# Designing a minibinder against a Flavobacteriaceae lipocalin: a residue-by-residue review

The most distinctive feature of this site is a phenylalanine displayed on a strand, a greasy aromatic patch among loops rich in acidic residues. The target is a lipocalin family protein from Flavobacteriaceae, and the binder is a three-helix minibinder of 92 residues. All structures and binding effects below are plausible, but they are computed predictions, not measurements.

Target sequence: MKNLILLILTSFLLISCDNDDNPSEELSNDPVIGKWVQIARAFNGENDENLDECELMETIEFKSNNIVLEEDYDPDFLYPDDTSSFEYDGCKLSKVLEYTWTKNENAYQFSLDGETAEPIITFENGNLKITFEEIYNGVKLTDSRTFRKIE

Starting binder sequence: MKEELYIKLLSALAPPPDEQVKIAYKIYKKFRDVMFLIKMLKNEPEEAKEAIKEIAKDILEEAKELVEEAEEIGEEEVKEIIEEVEEELEEQ

A model of the two together, with the target as the first chain:
């Protein structure tokens, strides 16, 4: 079972992992550096219009010290004692996931606990797009998320 | 409909610990993803359909595992939802 895929791709539908480590290079001026908030998701090029308000608060931050921080938000509820009812209390930070990133000859890699994944990173109108590819029985499928810069 | 599923899961958890609310949200997101993939299957080329069905089945199995981990989720209502999703997936 591939732990990196489960942690990084809790909201990606495609999973692929390798157990290689690559040395890092030239990270301080990379265009990915900054904090980005999720604005869209697509599978095989088809937009998923079902992202909820908490998912639209999710962020990914690339730091120049090889660190990536993901922040997830979940709906939170207040529930009185002795009842089965509850009240929606907005989106609350629910998970912070830390892993590393490297870039080698324009190829990006994420690493956590000795496992690696190779995102395809592109920019569209100043927005960050992170894509994973997988081949199933000779068919290429893609799972992508698009982010807007906020810092 | 997607928020209806989440509300149904939370209503089955009478005054839940925080852990079960988090588990219900995870289950909701997995069902939503399966339903999105089922919608895609109606418009995809035949050669991609089997791969997408495999992904949907894997996600559905993950949802079933989460249901088993949740000690206080109303099992019968969730079981009916799972069966409905499985029937729609099999029609593709």
């Amino acid at each position: 079972m591939k732990n990196l895929i489960l942690l990084i791709l809790t909201s990606f539908l495609l999973i692929s992992c390798d157990n290689d480590d690559n040395p890092s290079e030239e990270l301080s001026n990379d265009p990915v550096i900054g904090k980005w908030v999720q604005i869209a998701r697509a599978f095989n090029g088809e937009n998923d219009e079902n992202l909820d308000e908490c998912e639209l608060m999710e962020t990914i931050e690339f730091k120049s010290n090889n660190i990536v921080l993901e922040e997830d938000y979940d709906p939170d509820f207040l529930y009185p004692d002795d009842t089965s009812s509850f009240e929606y209390d907005g989106c609350k930070l629910s998970k912070v996931l830390e892993y590393t990133w490297t870039k080698n000859e324009n190829a990006y890699q994420f690493s956590l606990d000795g496992e690696t994944a190779e995102p395809i990173i592109t920019f569209e109108n100043g927005n960050l797009k992170i894509t994973f590819e997988e081949i199933y029985n000779g068919v290429k499928l893609t799972d992508s998320r698009t982010f807007r810069k906020i810092e | 409909m997607k928020e209806e599923l989440y509300i149904k899961l939370l209503s089955a958890l009478a005054p839940p610990p925080d852990e079960q609310v988090k588990i219900a949200y995870k289950i909701y997101k997995k069902f939503r993803d399966v339903m999105f993939l089922i919608k895609m299957l109606k418009n995809e080329p035949e050669e991609a359909k089997e791969a997408i069905k495999e992904i949907a089945k894997d996600i559905l199995e993950e949802a079933k595992e989460l249901v088993e981990e949740a000690e206080e989720i109303g099992e019968e209502e969730v079981k009916e939802i799972i069966e409905e999703v499985e029937e729609e997936l099999e029609e593709q």

That phenylalanine is the target's F43. In the starting model, binder residues F36, L37 and M40 on helix 2 and I55 on helix 3 all pressed against it. Nearby, binder R32 paired with the target's D52 and E55, and binder D33 with the target's R41. At the other end of the interface, binder Y6 and L10 on helix 1 covered the target's F77. Each variant below was compared with the best sequence so far, called the parent sequence.

## 1. L37Y and I55M

This variant combined L37Y on helix 2 with I55M on helix 3, and its predicted affinity was about level with the parent sequence, which was kept. Both positions faced the target's F43 before and after. M55 also held on to the target's Y136 and added L141, while binder K2 lost its hydrogen bond to N50. One nonpolar or aromatic side chain probably replaced another here without altering the character of the contact.

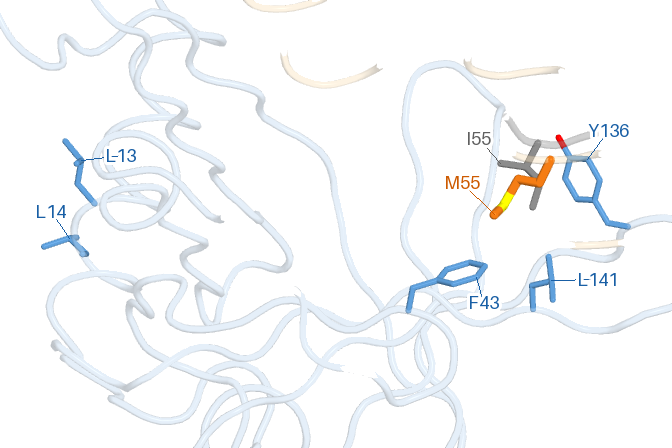
Close-up of I55M near the target's F43, Y136 and L141, with the old side chain in gray, the new one in orange and target residues in blue. Only one of the repeated predictions is pictured each time, with dashes for its possible hydrogen bonds; the description keeps to bonds found in a majority of the models.

## 2. M40V

The single mutation M40V, on helix 2, was superior by the score and became the new parent sequence. V40 touched the same target residues as M40 had, F43 and E46. Binder N43 gained a hydrogen bond to E46, while K2 lost its own to N50. A plausible reading is that the shorter valine suits the space beside F43 better, though the contacts alone barely separate the two.

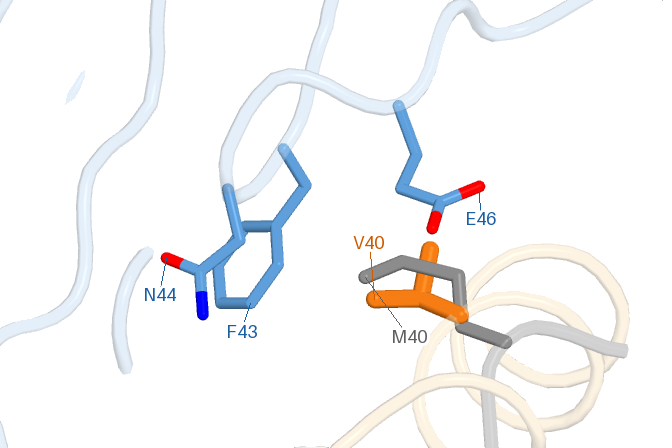
Close-up of M40V beside the target's F43, N44 and E46.

## 3. L10T and F36Y

With L10T on helix 1 and F36Y on helix 2, the score hardly moved, and the parent sequence stayed in place. T10 kept the target's F86 but lost F77, as expected of a smaller, more polar side chain. Y36 still lay against F43, N47 and D48, and its side chain now hydrogen-bonded to the backbone of F43 and E46. The new polar contacts may have offset the lost nonpolar one.

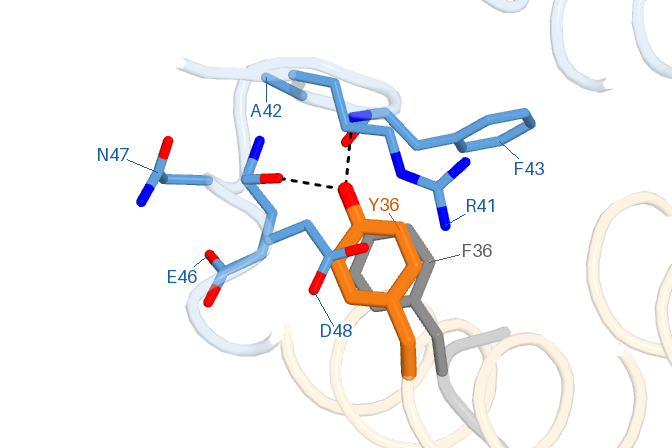
Close-up of F36Y with the target's R41, F43, E46, N47 and D48.

## 4. K29Y

K29Y, on helix 2, left predicted affinity essentially unchanged, so it was not carried forward. K29 had only grazed the target's E55 and D74. Y29 hydrogen-bonded to D52 and rested on D52, E55 and P75, but the binder shifted in its modelled pose, and Y6 let go of P75 and F77. The new tyrosine contacts were probably paid for by those losses on helix 1.

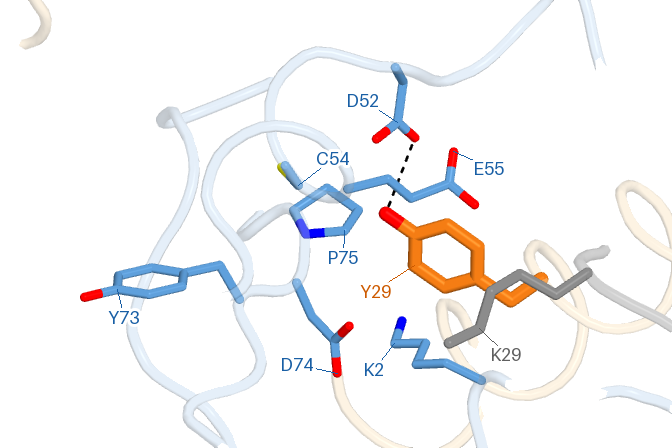
Close-up of K29Y among the target's D52, E55, D74 and P75.

## 5. N43M and E54R

Pairing N43M on helix 2 with E54R on helix 3 gave a far lower predicted affinity, and the parent sequence was retained. N43 had hydrogen-bonded to the target's E46, and E54 had lain against Y136. The new variant had no reliably modelled pose, so its contacts cannot be read. Methionine cannot replace asparagine's hydrogen bond, which may have contributed, but the two mutations were never separated.

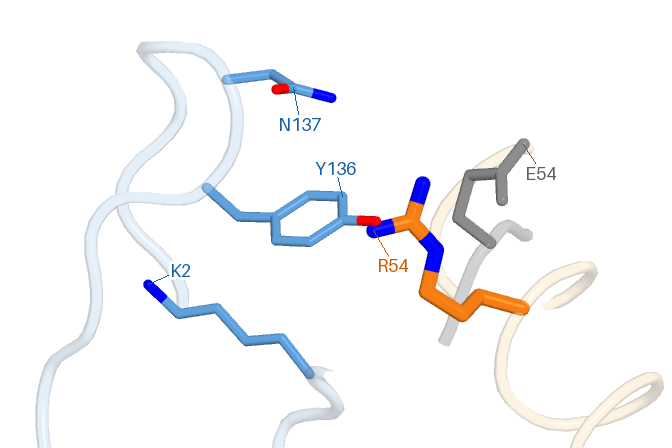
Close-up of E54R, laid onto the earlier design's pose, near the target's Y136 and N137.

## 6. V21K and E54V

V21K on helix 2 and E54V on helix 3 together gave a higher predicted affinity, and both entered the parent sequence. V21 had sat on the target's F77 and Y79. K21 stayed on Y79, formed a salt bridge with D76 and hydrogen-bonded through its side chain to the backbone of F77. V54 kept the contact with Y136. Opposite charges at D76 are a likely part of the gain, but the share owed to each mutation is unknown.

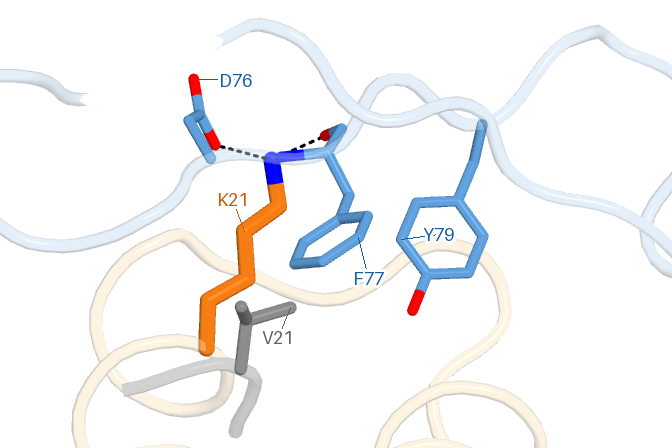
Close-up of V21K with the target's D76, F77 and Y79.

## 7. K22L and K26H

K22L and K26H, both on helix 2, produced no real change in the score, and neither was adopted. K22 had only skimmed the target's D74 and S94, and K26 had no steady contact. L22 settled on D74 and F77, and H26 hydrogen-bonded to D74. The pose shifted, however, and binder Y6 and L10 both left F77. Leucine's nonpolar contact with F77 may simply have stood in for theirs.

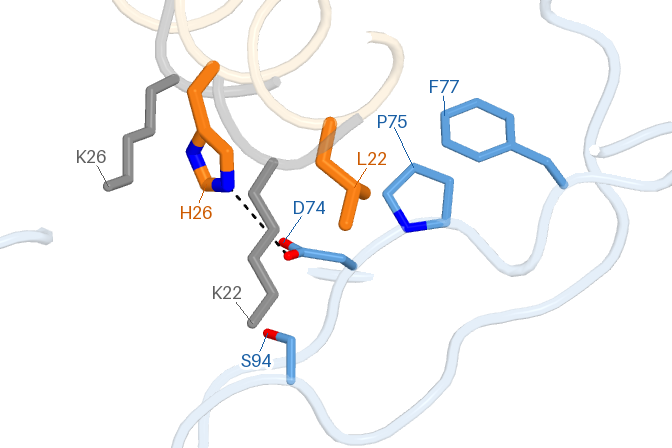
Close-up of K22L and K26H near the target's D74, P75, F77 and S94.

## 8. Y28F and I55V

This variant, Y28F on helix 2 with I55V on helix 3, was inferior by the score, and the parent sequence stood. Y28 had lightly touched the target's D52; F28, lacking the hydroxyl, moved onto F86. I55 had rested on I5, whereas V55 only brushed L141. Y6 and L10 also lost F77. The thinner nonpolar contact on helix 1 may explain the drop, but neither mutation can be blamed alone.

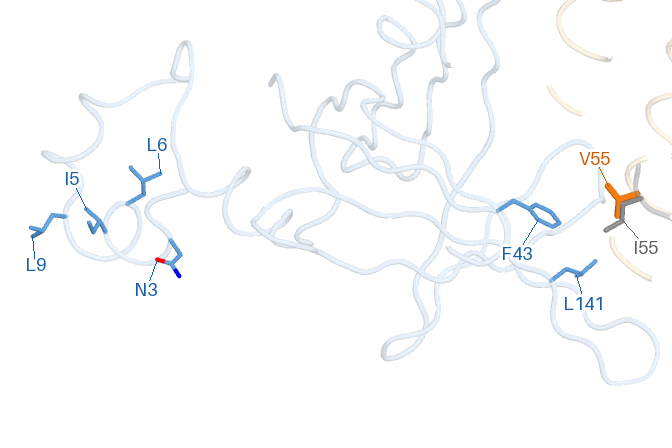
Close-up of I55V near the target's I5, F43 and L141.

## 9. K2Y

K2Y, near the start of helix 1, scored on a par with the parent sequence, which was left as it was. K2 had barely reached the target's N50, while Y2 formed a hydrogen bond to it. Elsewhere, I55 lost its contact with I5. A lone polar contact at this edge probably counts for little, which agrees with variant 2, where K2 lost its bond to N50 and the score still rose.

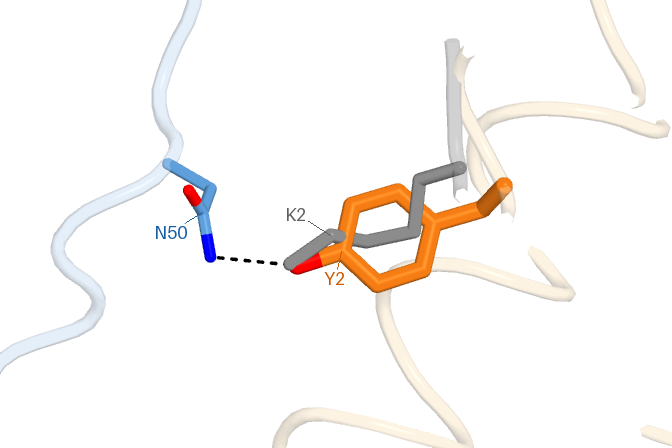
Close-up of K2Y beside the target's N50.

## 10. A48V and I55V

A48V and I55V, both on helix 3, made no appreciable difference to predicted affinity, and the parent sequence was kept. A48 had scarcely met the target's V139; the larger V48 rested on it. V55 exchanged I5 for L4 and Y136. Against these gains, binder N43 lost its hydrogen bond to E46, which may have cancelled them.

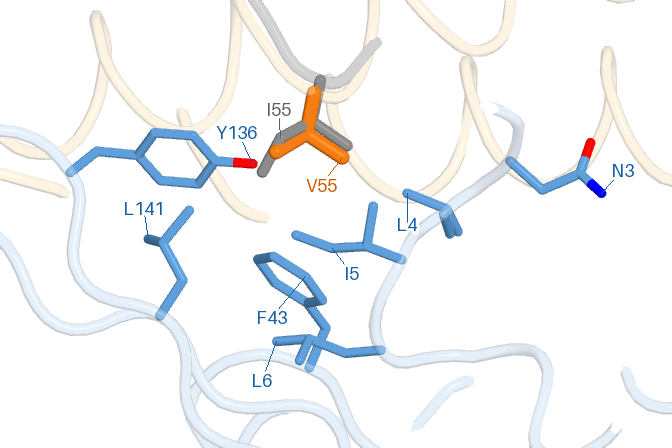
Close-up of I55V among the target's L4, I5, F43, Y136 and L141.

## 11. P16T and A48V

Joining P16T, in the loop between helices 1 and 2, to A48V on helix 3 lowered predicted affinity, and neither mutation was kept. V48 again gained the target's V139. T16 lost the contact P16 had made with Y79, P15 left Y79 too, and the backbone hydrogen bond from L10 to Y79 disappeared. Threonine's more polar side chain is probably a poorer partner for that aromatic ring, though the pairing leaves the cause open.

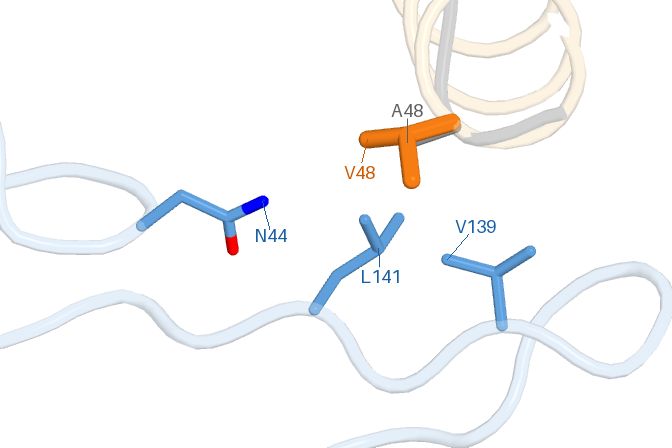
Close-up of A48V near the target's N44, V139 and L141.

## 12. K26H

Tested alone, K26H on helix 2 was neutral by the score, and the parent sequence did not change. Neither K26 nor H26 had a steady contact with the target. Small differences appeared elsewhere: binder L13 reached Y79, and I55 left I5. A side chain without a partner probably has little influence here.

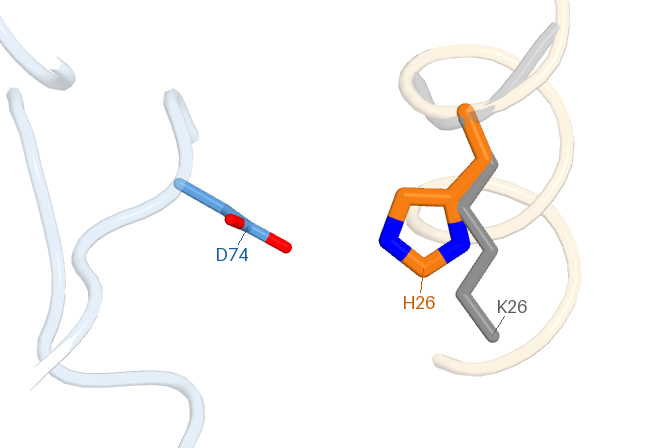
Close-up of K26H, with the target's D74 the nearest residue drawn.

## 13. A12S

A12S, on helix 1, also matched the parent sequence in predicted affinity and was not taken up. Neither alanine nor serine at position 12 met the target. In the neighboring loop, A14 lost T83 while P15 gained D82. The mutation is small and lies away from the interface, which fits the flat result.

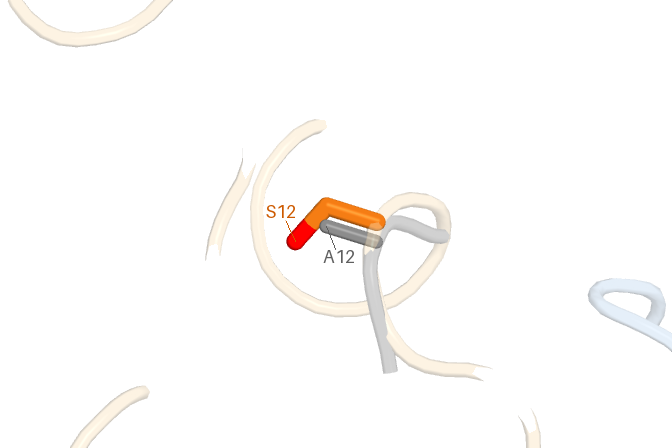
Close-up of A12S, where no target residue lies close enough to be drawn.

## 14. K2Y and I55V

K2Y on helix 1 and I55V on helix 3, now combined, gave a higher predicted affinity and became part of the parent sequence. The contacts do not explain why. Y2 only grazed the target's N50, and V55 gave up I5 for a light touch on L141. Y25 gained D52 and A51 gained V139, but Y6 lost P75 and E47 lost V139. K2Y alone had been neutral, so the benefit belongs to the pair as tested.

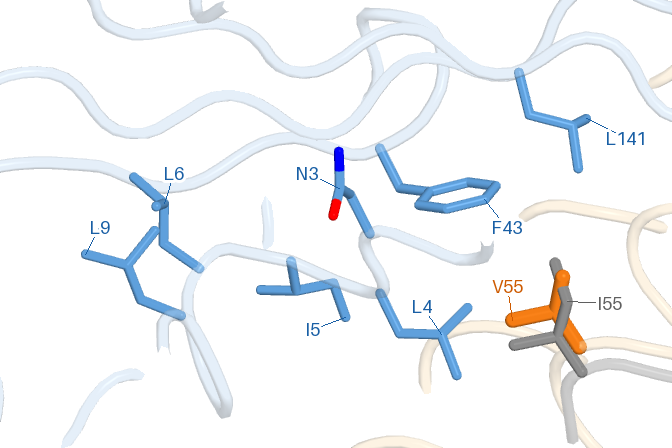
Close-up of I55V near the target's L4, I5, F43 and L141.

## 15. D18H and A48V

With D18H on helix 2 and A48V on helix 3, the variant was inferior by the score, and the parent sequence remained. Neither D18 nor H18 had a steady target contact, and V48 once more rested on the target's V139. N43 lost its hydrogen bond to E46, a possible part of the cost. Otherwise, the contacts give little account of the decline.

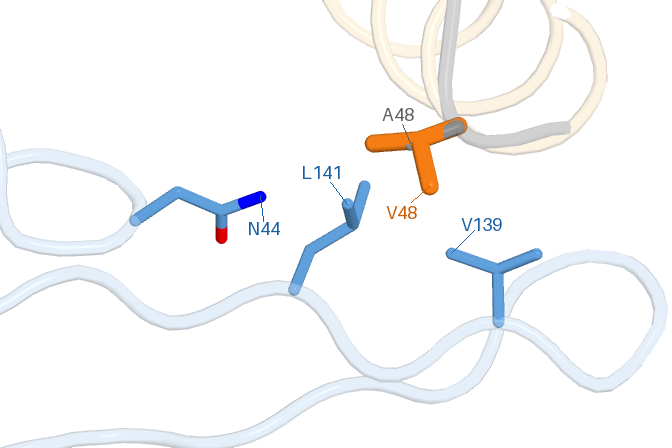
Close-up of A48V with the target's N44, V139 and L141.

## 16. P16T and D18H

P16T in the loop and D18H on helix 2 together lowered predicted affinity, so neither was carried forward. T16 lost the target's Y79. H18 lay on F77 and P80, and its side chain hydrogen-bonded to the backbone of F77. The pose shifted, Y6 and L10 lost F77, and L10's backbone hydrogen bond to Y79 vanished. The histidine contacts probably did not make up for those losses.

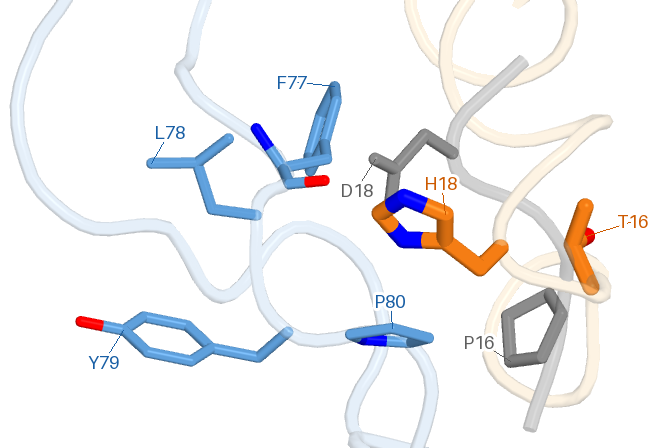
Close-up of P16T and D18H near the target's F77, Y79 and P80, with the old binder laid onto the new pose.

## The final design

The best sequence was the one reached in variant 14. It carries K2Y, V21K, M40V, E54V and I55V, and its predicted affinity is far higher than the starting design's.

Final binder sequence: MYEELYIKLLSALAPPPDEQKKIAYKIYKKFRDVMFLIKVLKNEPEEAKEAIKVVAKDILEEAKELVEEAEEIGEEEVKEIIEEVEEELEEQ

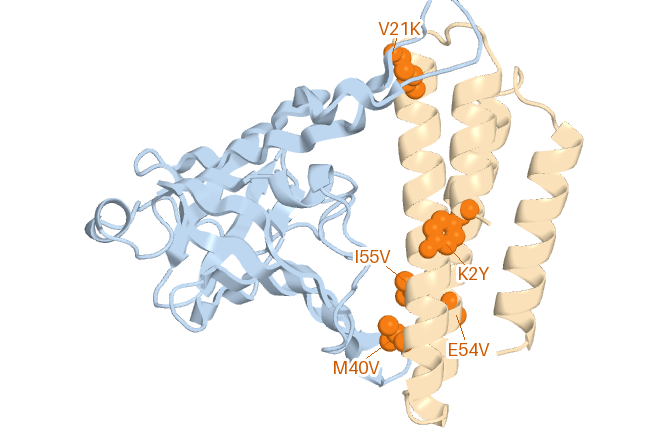
The whole final complex, with the target in pale blue, the binder in pale orange and the side chains that differ from the start as orange spheres.

## What this target wants from a binder

The predictions favor a nonpolar face against the target's F43, built from binder F36, L37 and V40. The clearest single lesson is at position 40, where valine outscored methionine on its own. Tyrosine at 36 or 37 was tolerated in paired variants.

Around this face, charge should complement the target. K21 opposite D76 appeared in a favorable pair. R32 facing D52 and E55, D33 facing R41, and K39 facing E49 persist in the final model, though none was tested by mutation.

On helix 3, valine at 54 suits Y136 in the model, while arginine there belonged to the worst variant; both came with partners. Position 55 accepts nonpolar side chains, but valine's effect varied with its companion.

At the other end, keeping Y6 and L10 on F77 and P16 on Y79 looks prudent. P16T and D18H appeared only in variants that scored lower, always paired, so suspicion is fairer than a verdict. A48V repeatedly gained V139 without ever joining an improved variant.

Above all, an added contact should not be taken for a gain: K29Y and K2Y each made a new hydrogen bond with no predicted benefit alone.